Designing a minibinder against a Methylocystis CdiI domain protein

The target is a CdiI immunity protein domain-containing protein from Methylocystis, and the sequence used may be one domain of it.

Target sequence: MKVPDALYEMCGWFDLELEENIPEGSDDISYAIGHLSEDEKGIVKDFLTEILTGDPSDKELEAVWFDGGARVGFADQQHYRVYLEEIWRRLKAEGSSQGE

Starting binder, 94 residues: QKISAKWREKALKLAEKELEKVVKETEEQIKKVSDPKEKRRLIEIVFYAFYRSFRNYVKANGPGISKKEFKELMKEARAPYKAQYDKLLELAEQ

Predicted complex (target, then binder):
Amino acid sequence: MKVPDALYEMCGWFDLELEENIPEGSDDISYAIGHLSEDEKGIVKDFLTEILTGDPSDKELEAVWFDGGARVGFADQQHYRVYLEEIWRRLKAEGSSQGE
Amino acid sequence: QKISAKWREKALKLAEKELEKVVKETEEQIKKVSDPKEKRRLIEIVFYAFYRSFRNYVKANGPGISKKEFKELMKEARAPYKAQYDKLLELAEQ
């Protein structure tokens, strides 16, 4: 699957070293999103909106995660959905606060 | 330093021994898979599970380890993981 470059910029932060780099009071998702520009956040938000509203399977979301360049995997296939939905939720919340 | 050199050496030896088992098992599982993308995903799953397992071991069995000592230990343990991980990823792409 072809994914936008902005997804690559975000997902690439998920690797074996991530936990050691997270600042106090933050988490992995906030840290990864925080590296994106406002334009890149919009691109990721639009991409995830398209994918997640299209009734995707857990296997399809796993493909998005790895095609995005992430270097960590989960034994529970539902975990990719948990991560991508939470990323999407946070990006939507940011846009609502600023754009409205 | 609260973590003795003996404990540290024992922990790294344990990580290497368990890594050898994970690599051997991963190589055998990869033989049953033809799709390079599925091979890569398998590698990511088992290596991350192994990394977290070792991290939890250090946290449970090394009370009093400083944040700096912990980071240094995980970095040392990671070097053999990364070498084997990169080797398996190259193999999976062929």
């Amino acid at each position: 699957m072809k994914v936008p470059d902005a997804l690559y910029e975000m997902c690439g932060w998920f690797d074996l070293e991530l936990e050691e780099n997270i600042p106090e009071g933050s988490d992995d998702i906030s840290y990864a999103i925080g590296h994106l520009s406002e334009d890149e956040k919009g691109i990721v938000k639009d991409f995830l909106t398209e994918i997640l509203t299209g009734d995707p399977s857990d296997k399809e979301l796993e493909a998005v995660w790895f095609d995005g360049g992430a270097r960590v995997g989960f034994a529970d296939q539902q975990h990719y959905r948990v991560y991508l939905e939470e990323i999407w939720r946070r990006l939507k919340a940011e846009g609502s606060s600023q754009g409205e | 330093q609260k973590i003795s050199a003996k404990w540290r050496e024992k922990a790294l030896k344990l990580a290497e021994k368990e890594l050898e088992k994970v690599v051997k098992e991963t190589e055998e599982q990869i033989k049953k898979v033809s799709d390079p993308k599925e091979k890569r995903r398998l590698i990511e799953i088992v290596f991350y599970a192994f990394y977290r397992s070792f991290r939890n071991y250090v946290k449970a069995n090394g009370p009093g380890i400083s944040k700096k000592e912990f980071k240094e230990l995980m970095k040392e343990a990671r070097a053999p993981y990364k070498a084997q991980y990169d080797k398996l990823l190259e193999l999976a792409e062929q």

The site includes an acidic stretch of the target, from Asp15 to Glu20, with the hydrophobic Leu16 inside it. It also takes in a helix bearing Phe66 and Asp67 and the loop from Ala70 to Ala75. The binder faces it with helices 2 and 3.

All structures and binding outcomes here come from computation, and none has been measured. Each step mutates the parent, the best design so far, and is compared with it. Mutated positions always belong to the binder.

Step 1. What follows from changing glutamate 44 to tyrosine in helix 2? Prediction: The mutation is computed to be strongly favorable. Like the glutamate, the tyrosine lies against target Phe66, Arg71 and Val72, and its backbone now hydrogen-bonds to that of target Gly73. Binder Arg41 also gains a salt bridge to target Asp67. An aromatic ring probably suits this largely nonpolar patch better than a carboxylate. This variant becomes the parent.

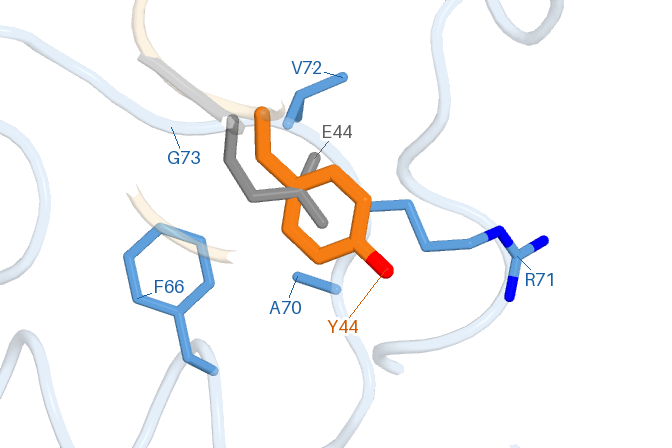
Glutamate 44 to tyrosine near target Phe66, Arg71, Val72 and Gly73, with the old side chain gray, the new one orange and target residues blue. These views use one predicted model apiece and draw its polar contacts as dashes; the text counts only contacts that most of the models share.

Step 2. What about tyrosine 51 to aspartate and arginine 55 to leucine in helix 2, with lysine 67 to tyrosine in helix 3? Prediction: The variant comes out about level, and the parent stays. Positions 51 and 55 give up a hydrogen bond and a salt bridge to target Glu19. However, binder Arg52 forms its own bridge to Glu19, and Tyr67 rests against target Glu24. The gains may offset the losses.

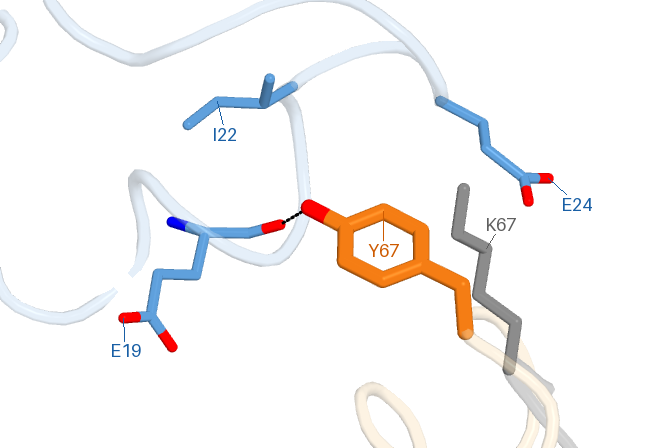
Lysine 67 to tyrosine, with target Glu19, Ile22 and Glu24.

Step 3. How does helix 2 respond to arginine 41 to tyrosine, tyrosine 48 to methionine and tyrosine 51 to glutamine? Prediction: The set is expected to reduce affinity sharply and is dropped. In the parent, Arg41 meets target Phe66 and Asp67, Tyr48 touches Leu16, Val72 and Phe74, and Tyr51 bonds to Glu19. The variant cannot be placed reliably on the target, so no new contacts can be read and no single mutation blamed.

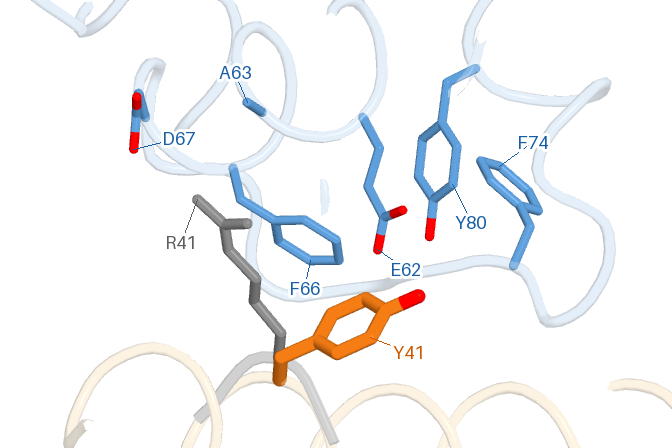
Arginine 41 to tyrosine, overlaid on the parent's pose, with target Glu62, Ala63, Phe66 and Asp67.

Step 4. What does phenylalanine 47 to isoleucine do in helix 2? Prediction: It is predicted to impair binding, so Phe47 stays. The phenylalanine only grazes target Leu16. Isoleucine makes fuller contact there, but binder Tyr48 loses its own contact with Leu16. The branched side chain may disturb its neighbor's fit, outweighing the added contact between binder Arg78 and target Glu17 and Glu20.

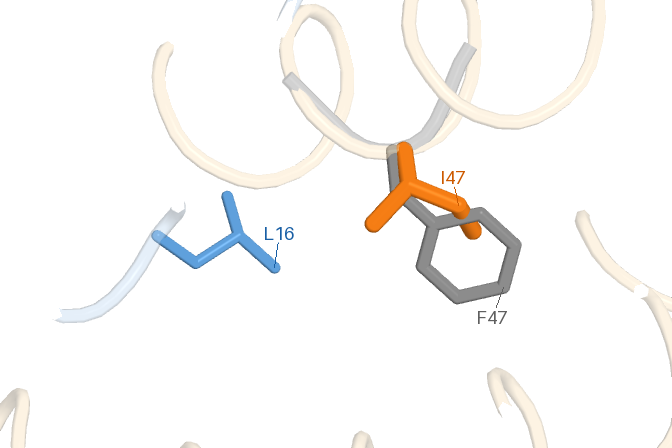
Phenylalanine 47 to isoleucine, with target Leu16.

Step 5. What happens on changing isoleucine 45 to leucine in helix 2? Prediction: The variant comes out far behind and is discarded. Ile45 nestles against target Phe66, Gly73, Phe74 and Ala75, whereas the leucine variant has no dependable binding pose. The two side chains are isomers, which suggests that shape matters here as well as hydrophobicity.

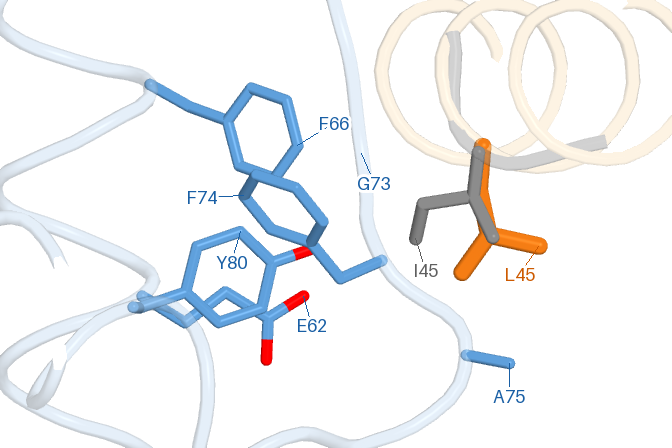
Isoleucine 45 to leucine, with target Phe66, Gly73, Phe74 and Ala75.

Step 6. What is the effect of tyrosine 85 to arginine in helix 3? Prediction: It is expected to enhance affinity greatly. The tyrosine leans on target Leu16, while arginine forms a salt bridge with Asp15 and a hydrogen bond to the Arg71 backbone. Its long, charged side chain thus links two parts of the site, a likely source of the gain. Binder Tyr51 and Arg55 also engage target Glu20, although Arg41 loses its bridge to Asp67. Arg85 is carried forward.

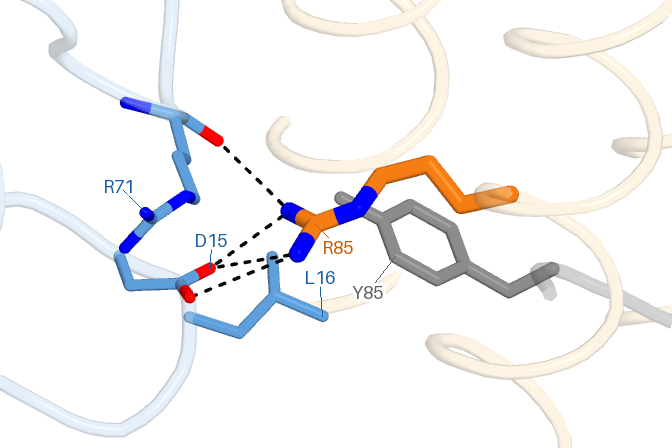
Tyrosine 85 to arginine, with target Asp15, Leu16 and Arg71.

Step 7. How does arginine 78 to tyrosine fare in helix 3? Prediction: The mutation is computed to be unfavorable and is not kept. Tyrosine still touches target Glu17 but cannot replace the salt bridge to Glu20, and binder Tyr51 and Phe70 no longer press against Glu20. This acidic stretch appears to prefer a positive partner.

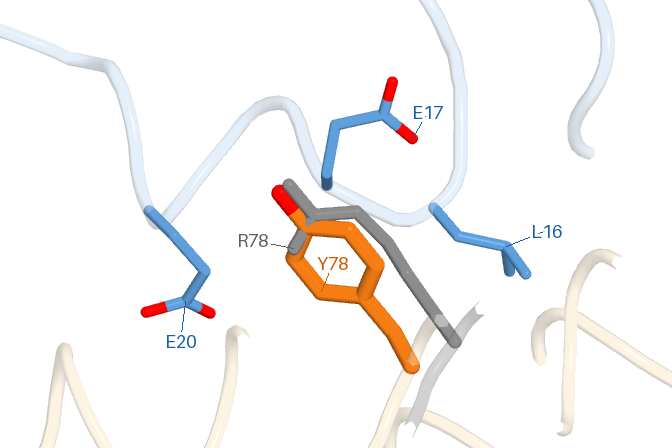
Arginine 78 to tyrosine, with target Leu16, Glu17 and Glu20.

Step 8. What comes of phenylalanine 47 to leucine, tyrosine 48 to arginine and tyrosine 51 to phenylalanine, all in helix 2? Prediction: Together they are predicted to impair binding severely, and the parent stands. Position 47 still only brushes target Leu16. Arg48 keeps Val72 and Phe74 but loses Leu16, and Phe51 lacks the hydroxyl that bonded to Glu20. A charge among nonpolar residues and the missing bond are both plausible costs, which this step cannot separate.

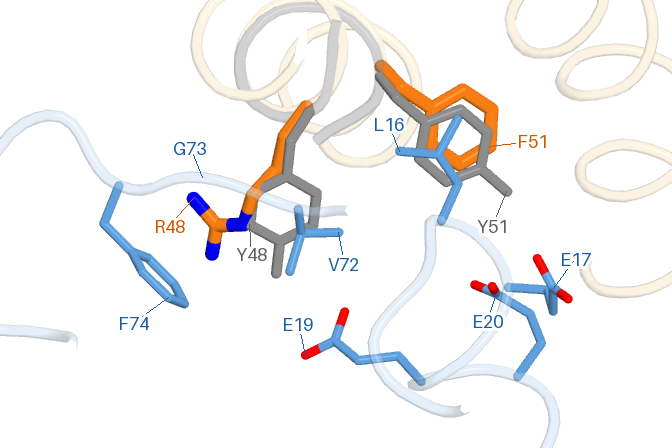
Tyrosine 48 to arginine and tyrosine 51 to phenylalanine, with target Leu16, Glu20, Val72 and Phe74.

Step 9. What if lysine 37 to isoleucine and arginine 41 to alanine in helix 2 accompany arginine 78 to glutamate in helix 3? Prediction: The combination is computed to be highly unfavorable and is set aside. It removes the side chains that bridge to target Asp67 and Glu20 and trims the one lying on Ala63 and Phe66. No trustworthy pose emerges. Repulsion between Glu78 and the target's glutamates may contribute.

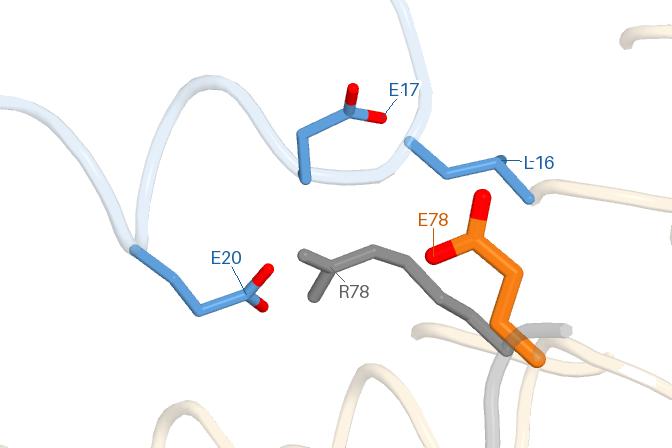
Arginine 78 to glutamate, overlaid on the parent's pose, with target Leu16, Glu17 and Glu20.

Step 10. And arginine 78 to methionine alone? Prediction: This variant comes out behind, so Arg78 remains. Methionine only skims target Leu16 and Glu17 and makes no salt bridge to Glu20. Binder Lys82 also loses its bridge to target Asp15, and Tyr48 its contact with Leu16. Since neither tyrosine nor this long, flexible side chain replaces arginine, the charge probably matters.

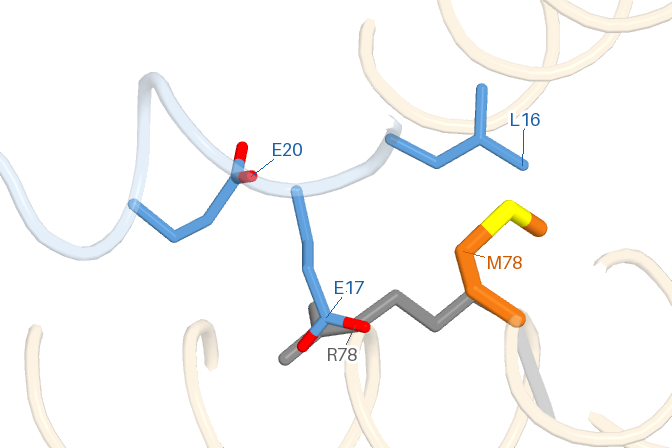
Arginine 78 to methionine, with target Leu16, Glu17 and Glu20.

Step 11. What does arginine 85 to lysine do? Prediction: A large drop in affinity is expected, and arginine is retained. Lysine preserves the salt bridge to target Asp15 but loses the hydrogen bond to the Arg71 backbone. Contacts from binder Tyr51, Arg55 and Phe70 to target Glu20 also fall away. Charge alone seems insufficient here, perhaps because only arginine's broad guanidinium group can reach both partners.

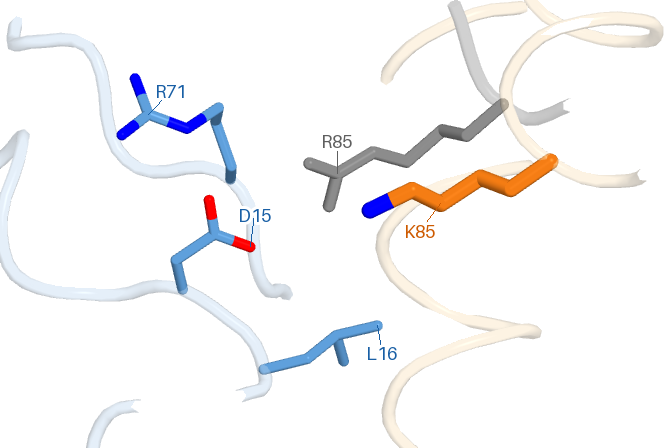
Arginine 85 to lysine, with target Asp15, Leu16 and Arg71.

Step 12. How does tyrosine 48 to histidine in helix 2 fare alongside lysine 67 to arginine and lysine 82 to tyrosine in helix 3? Prediction: The variant comes out ahead and becomes the parent. His48 keeps target Leu16, Val72 and Phe74 and adds a hydrogen bond to the Gly73 backbone. Tyr82 trades salt bridges with Asp15 and Glu17 for close contact with Asp15 and Leu16 and a hydrogen bond to Glu17. Arg67 only grazes Glu24, where lysine had a bridge. Rings that combine packing with hydrogen bonding may help, but the credit belongs to the set.

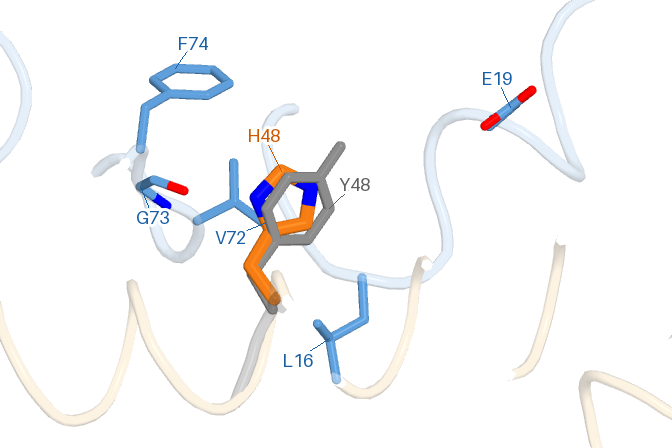
Tyrosine 48 to histidine, with target Leu16, Val72, Gly73 and Phe74.

Step 13. What results from isoleucine 45 to tyrosine? Prediction: The mutation is expected to reduce affinity, and Ile45 stays. Tyrosine touches target Gly73, Phe74 and Ala75 but loses Phe66, while binder Lys37 loses its salt bridge to target Asp67. With leucine also disfavored, this spot seems to fit isoleucine's particular shape.

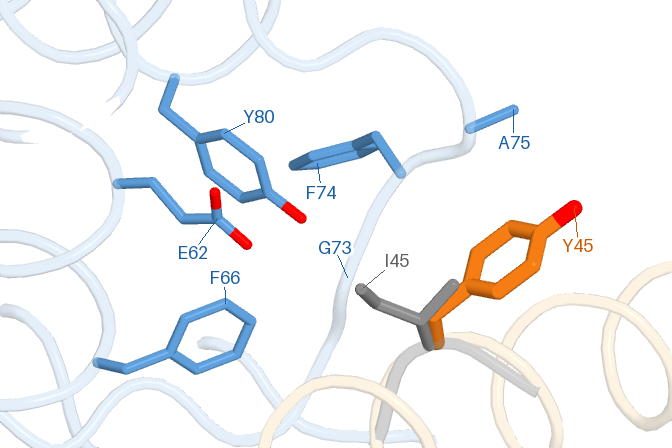
Isoleucine 45 to tyrosine, with target Phe66, Gly73, Phe74 and Ala75.

Step 14. What about tyrosine 44 to phenylalanine, phenylalanine 47 to tyrosine and tyrosine 82 to leucine? Prediction: The set is computed to be unfavorable and is not adopted. Position 44 keeps target Phe66, Arg71 and Val72, and position 47 remains at the fringe of Leu16. Leu82 touches Leu16 but loses Asp15 and the bond to Glu17, and binder Arg78 loses its bridge to Glu17. The visible losses cluster around position 82, but they need not be the cause.

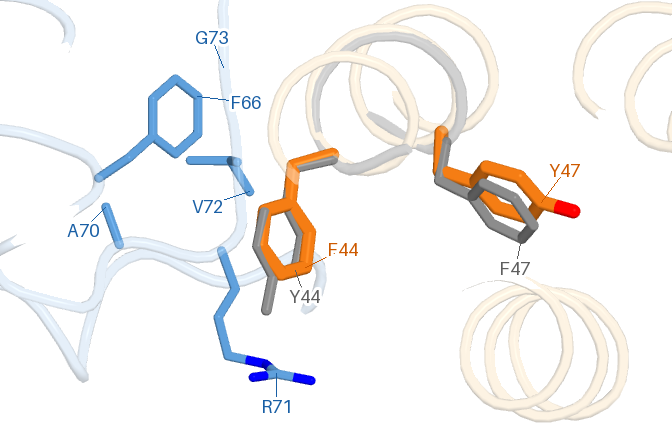
Tyrosine 44 to phenylalanine and phenylalanine 47 to tyrosine, with target Phe66, Arg71 and Val72.

Step 15. What does arginine 41 to tyrosine do on its own? Prediction: Binding is predicted to be essentially unchanged, so the parent stays. Arginine lies against target Ala63 and Phe66, close to the like-charged Lys59. Tyrosine keeps that packing, removes the charge, and adds contact with Glu62 and a hydrogen bond to Asp67, yet brings no net gain. This hints that the other mutations drove the loss in step 3, although the parent differed.

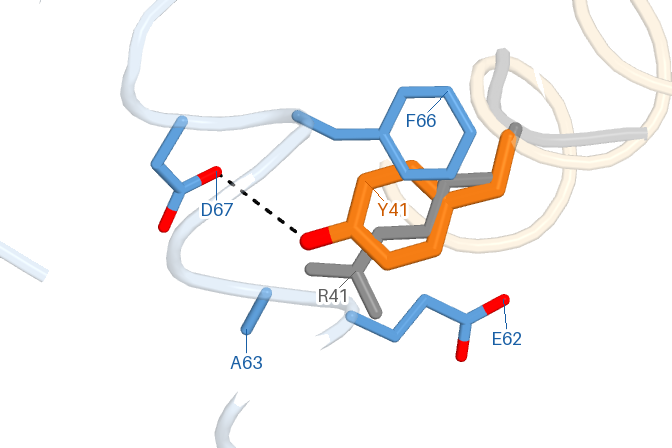
Arginine 41 to tyrosine, with target Glu62, Ala63, Phe66 and Asp67.

Step 16. How does tyrosine 82 to methionine compare? Prediction: The mutation is computed to be roughly neutral, and Tyr82 stays. Methionine only brushes target Asp15, Leu16 and Glu17, and the Glu17 hydrogen bond and binder Arg78's bridge to Glu17 disappear. Binder Arg78 and Arg85 gain contact with Leu16, which may compensate. The Glu17 bonds therefore look dispensable, and their loss is a weak explanation for step 14.

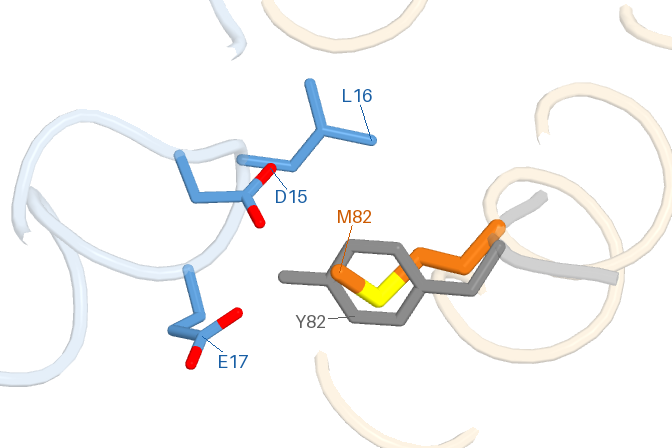
Tyrosine 82 to methionine, with target Asp15, Leu16 and Glu17.

Step 17. What follows from tyrosine 51 to histidine and arginine 55 to leucine, with methionine 74 to leucine in helix 3? Prediction: They are predicted to impair binding and are dropped. His51 keeps target Leu16 and the hydrogen bond to Glu20 but packs less against Glu20. Leu55 touches Glu19 without bridging to Glu20, while Leu74 touches Glu20 as methionine did. Binder Phe70 loses Glu20, and His48 loses Leu16. A looser hold on Glu20 may be the cost, even though binder Arg52 again bridges to Glu19.

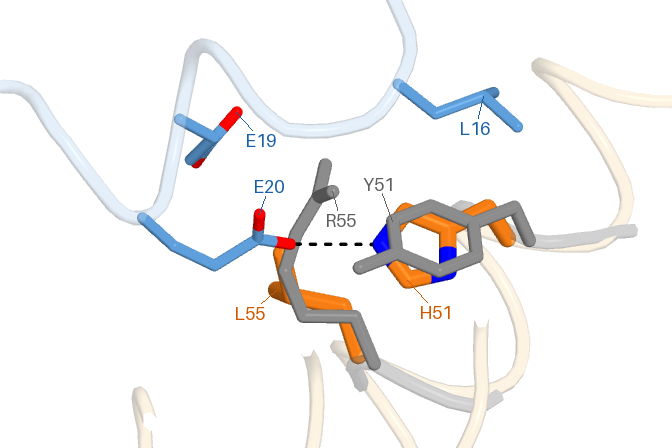
Tyrosine 51 to histidine and arginine 55 to leucine, with target Leu16, Glu19 and Glu20.

Step 18. What is the effect of glutamate 38 to asparagine in helix 2? Prediction: Affinity is expected to stay much the same, and the parent is kept. Glutamate makes only glancing contact with target Lys59, and asparagine makes no lasting contact. This peripheral position seems to contribute little.

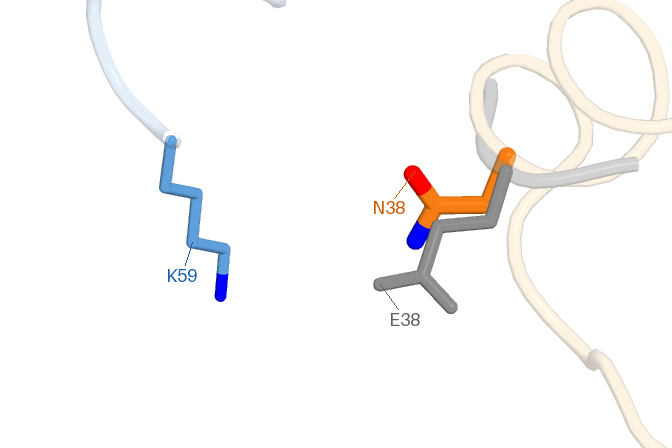
Glutamate 38 to asparagine, with target Lys59.

Step 19. What comes of tyrosine 51 to phenylalanine, arginine 78 to isoleucine and arginine 85 to glutamate? Prediction: The variant comes out behind and is not kept. Phe51 loses the hydrogen bond to target Glu20. Ile78 lies against Leu16 and Glu17 but forfeits the salt bridges to Glu17 and Glu20. Glu85 loses both the Asp15 bridge and the Arg71 backbone bond. Each mutation removes a polar partner for the acidic stretch, so each may share in the loss.

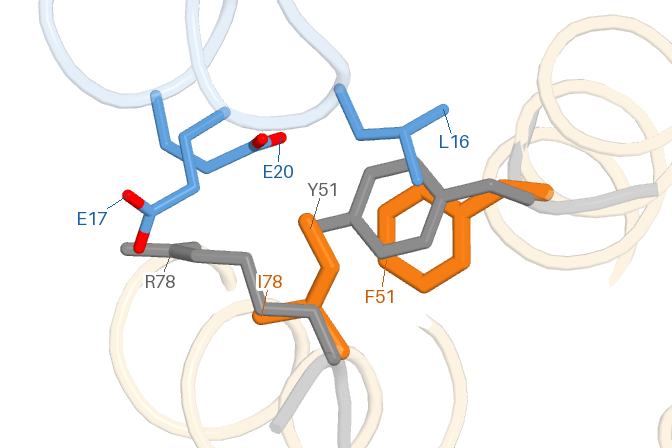
Arginine 78 to isoleucine and tyrosine 51 to phenylalanine, with target Leu16, Glu17 and Glu20.

The best design overall is the one from step 12, carrying Tyr44, His48, Arg67, Tyr82 and Arg85. It comes out far ahead of the starting binder in the prediction, and its interface is modelled with confidence.

Final sequence: QKISAKWREKALKLAEKELEKVVKETEEQIKKVSDPKEKRRLIYIVFHAFYRSFRNYVKANGPGISRKEFKELMKEARAPYYAQRDKLLELAEQ

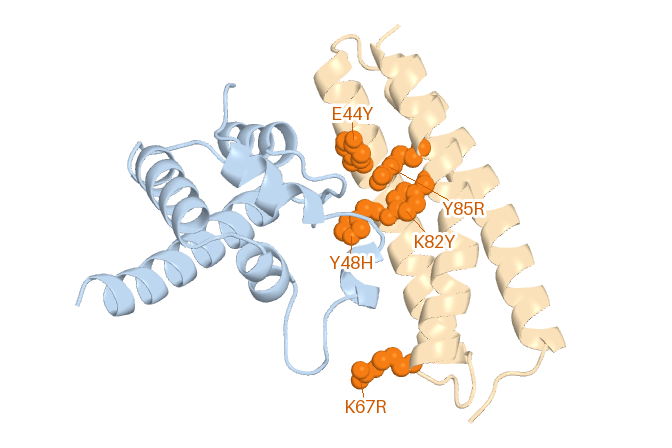
The whole final complex, with the target pale blue, the binder pale orange and the side chains that differ from the start as orange spheres.

For the target's nonpolar patch around Phe66, Val72 and Phe74, the predictions favor tyrosine over glutamate at binder position 44 and isoleucine at 45. They favor a ring at 48, where histidine also bonds to the Gly73 backbone. For the acidic stretch, they favor arginine at 85, linking Asp15 to the Arg71 backbone, and arginine at 78, facing Glu17 and Glu20. Binder Tyr51, Arg55, Phe70 and Met74 surround target Glu20, and Lys37 pairs with target Asp67, though none of these is tested alone. Positions 38, 41 and 82 tolerate the single mutations tried.

The predictions argue against leucine or tyrosine at 45, isoleucine at 47, an uncharged side chain at 78, and lysine or tyrosine at 85. Arginine at 48 and glutamate at 78 or 85 also look risky, though they appear only in combinations.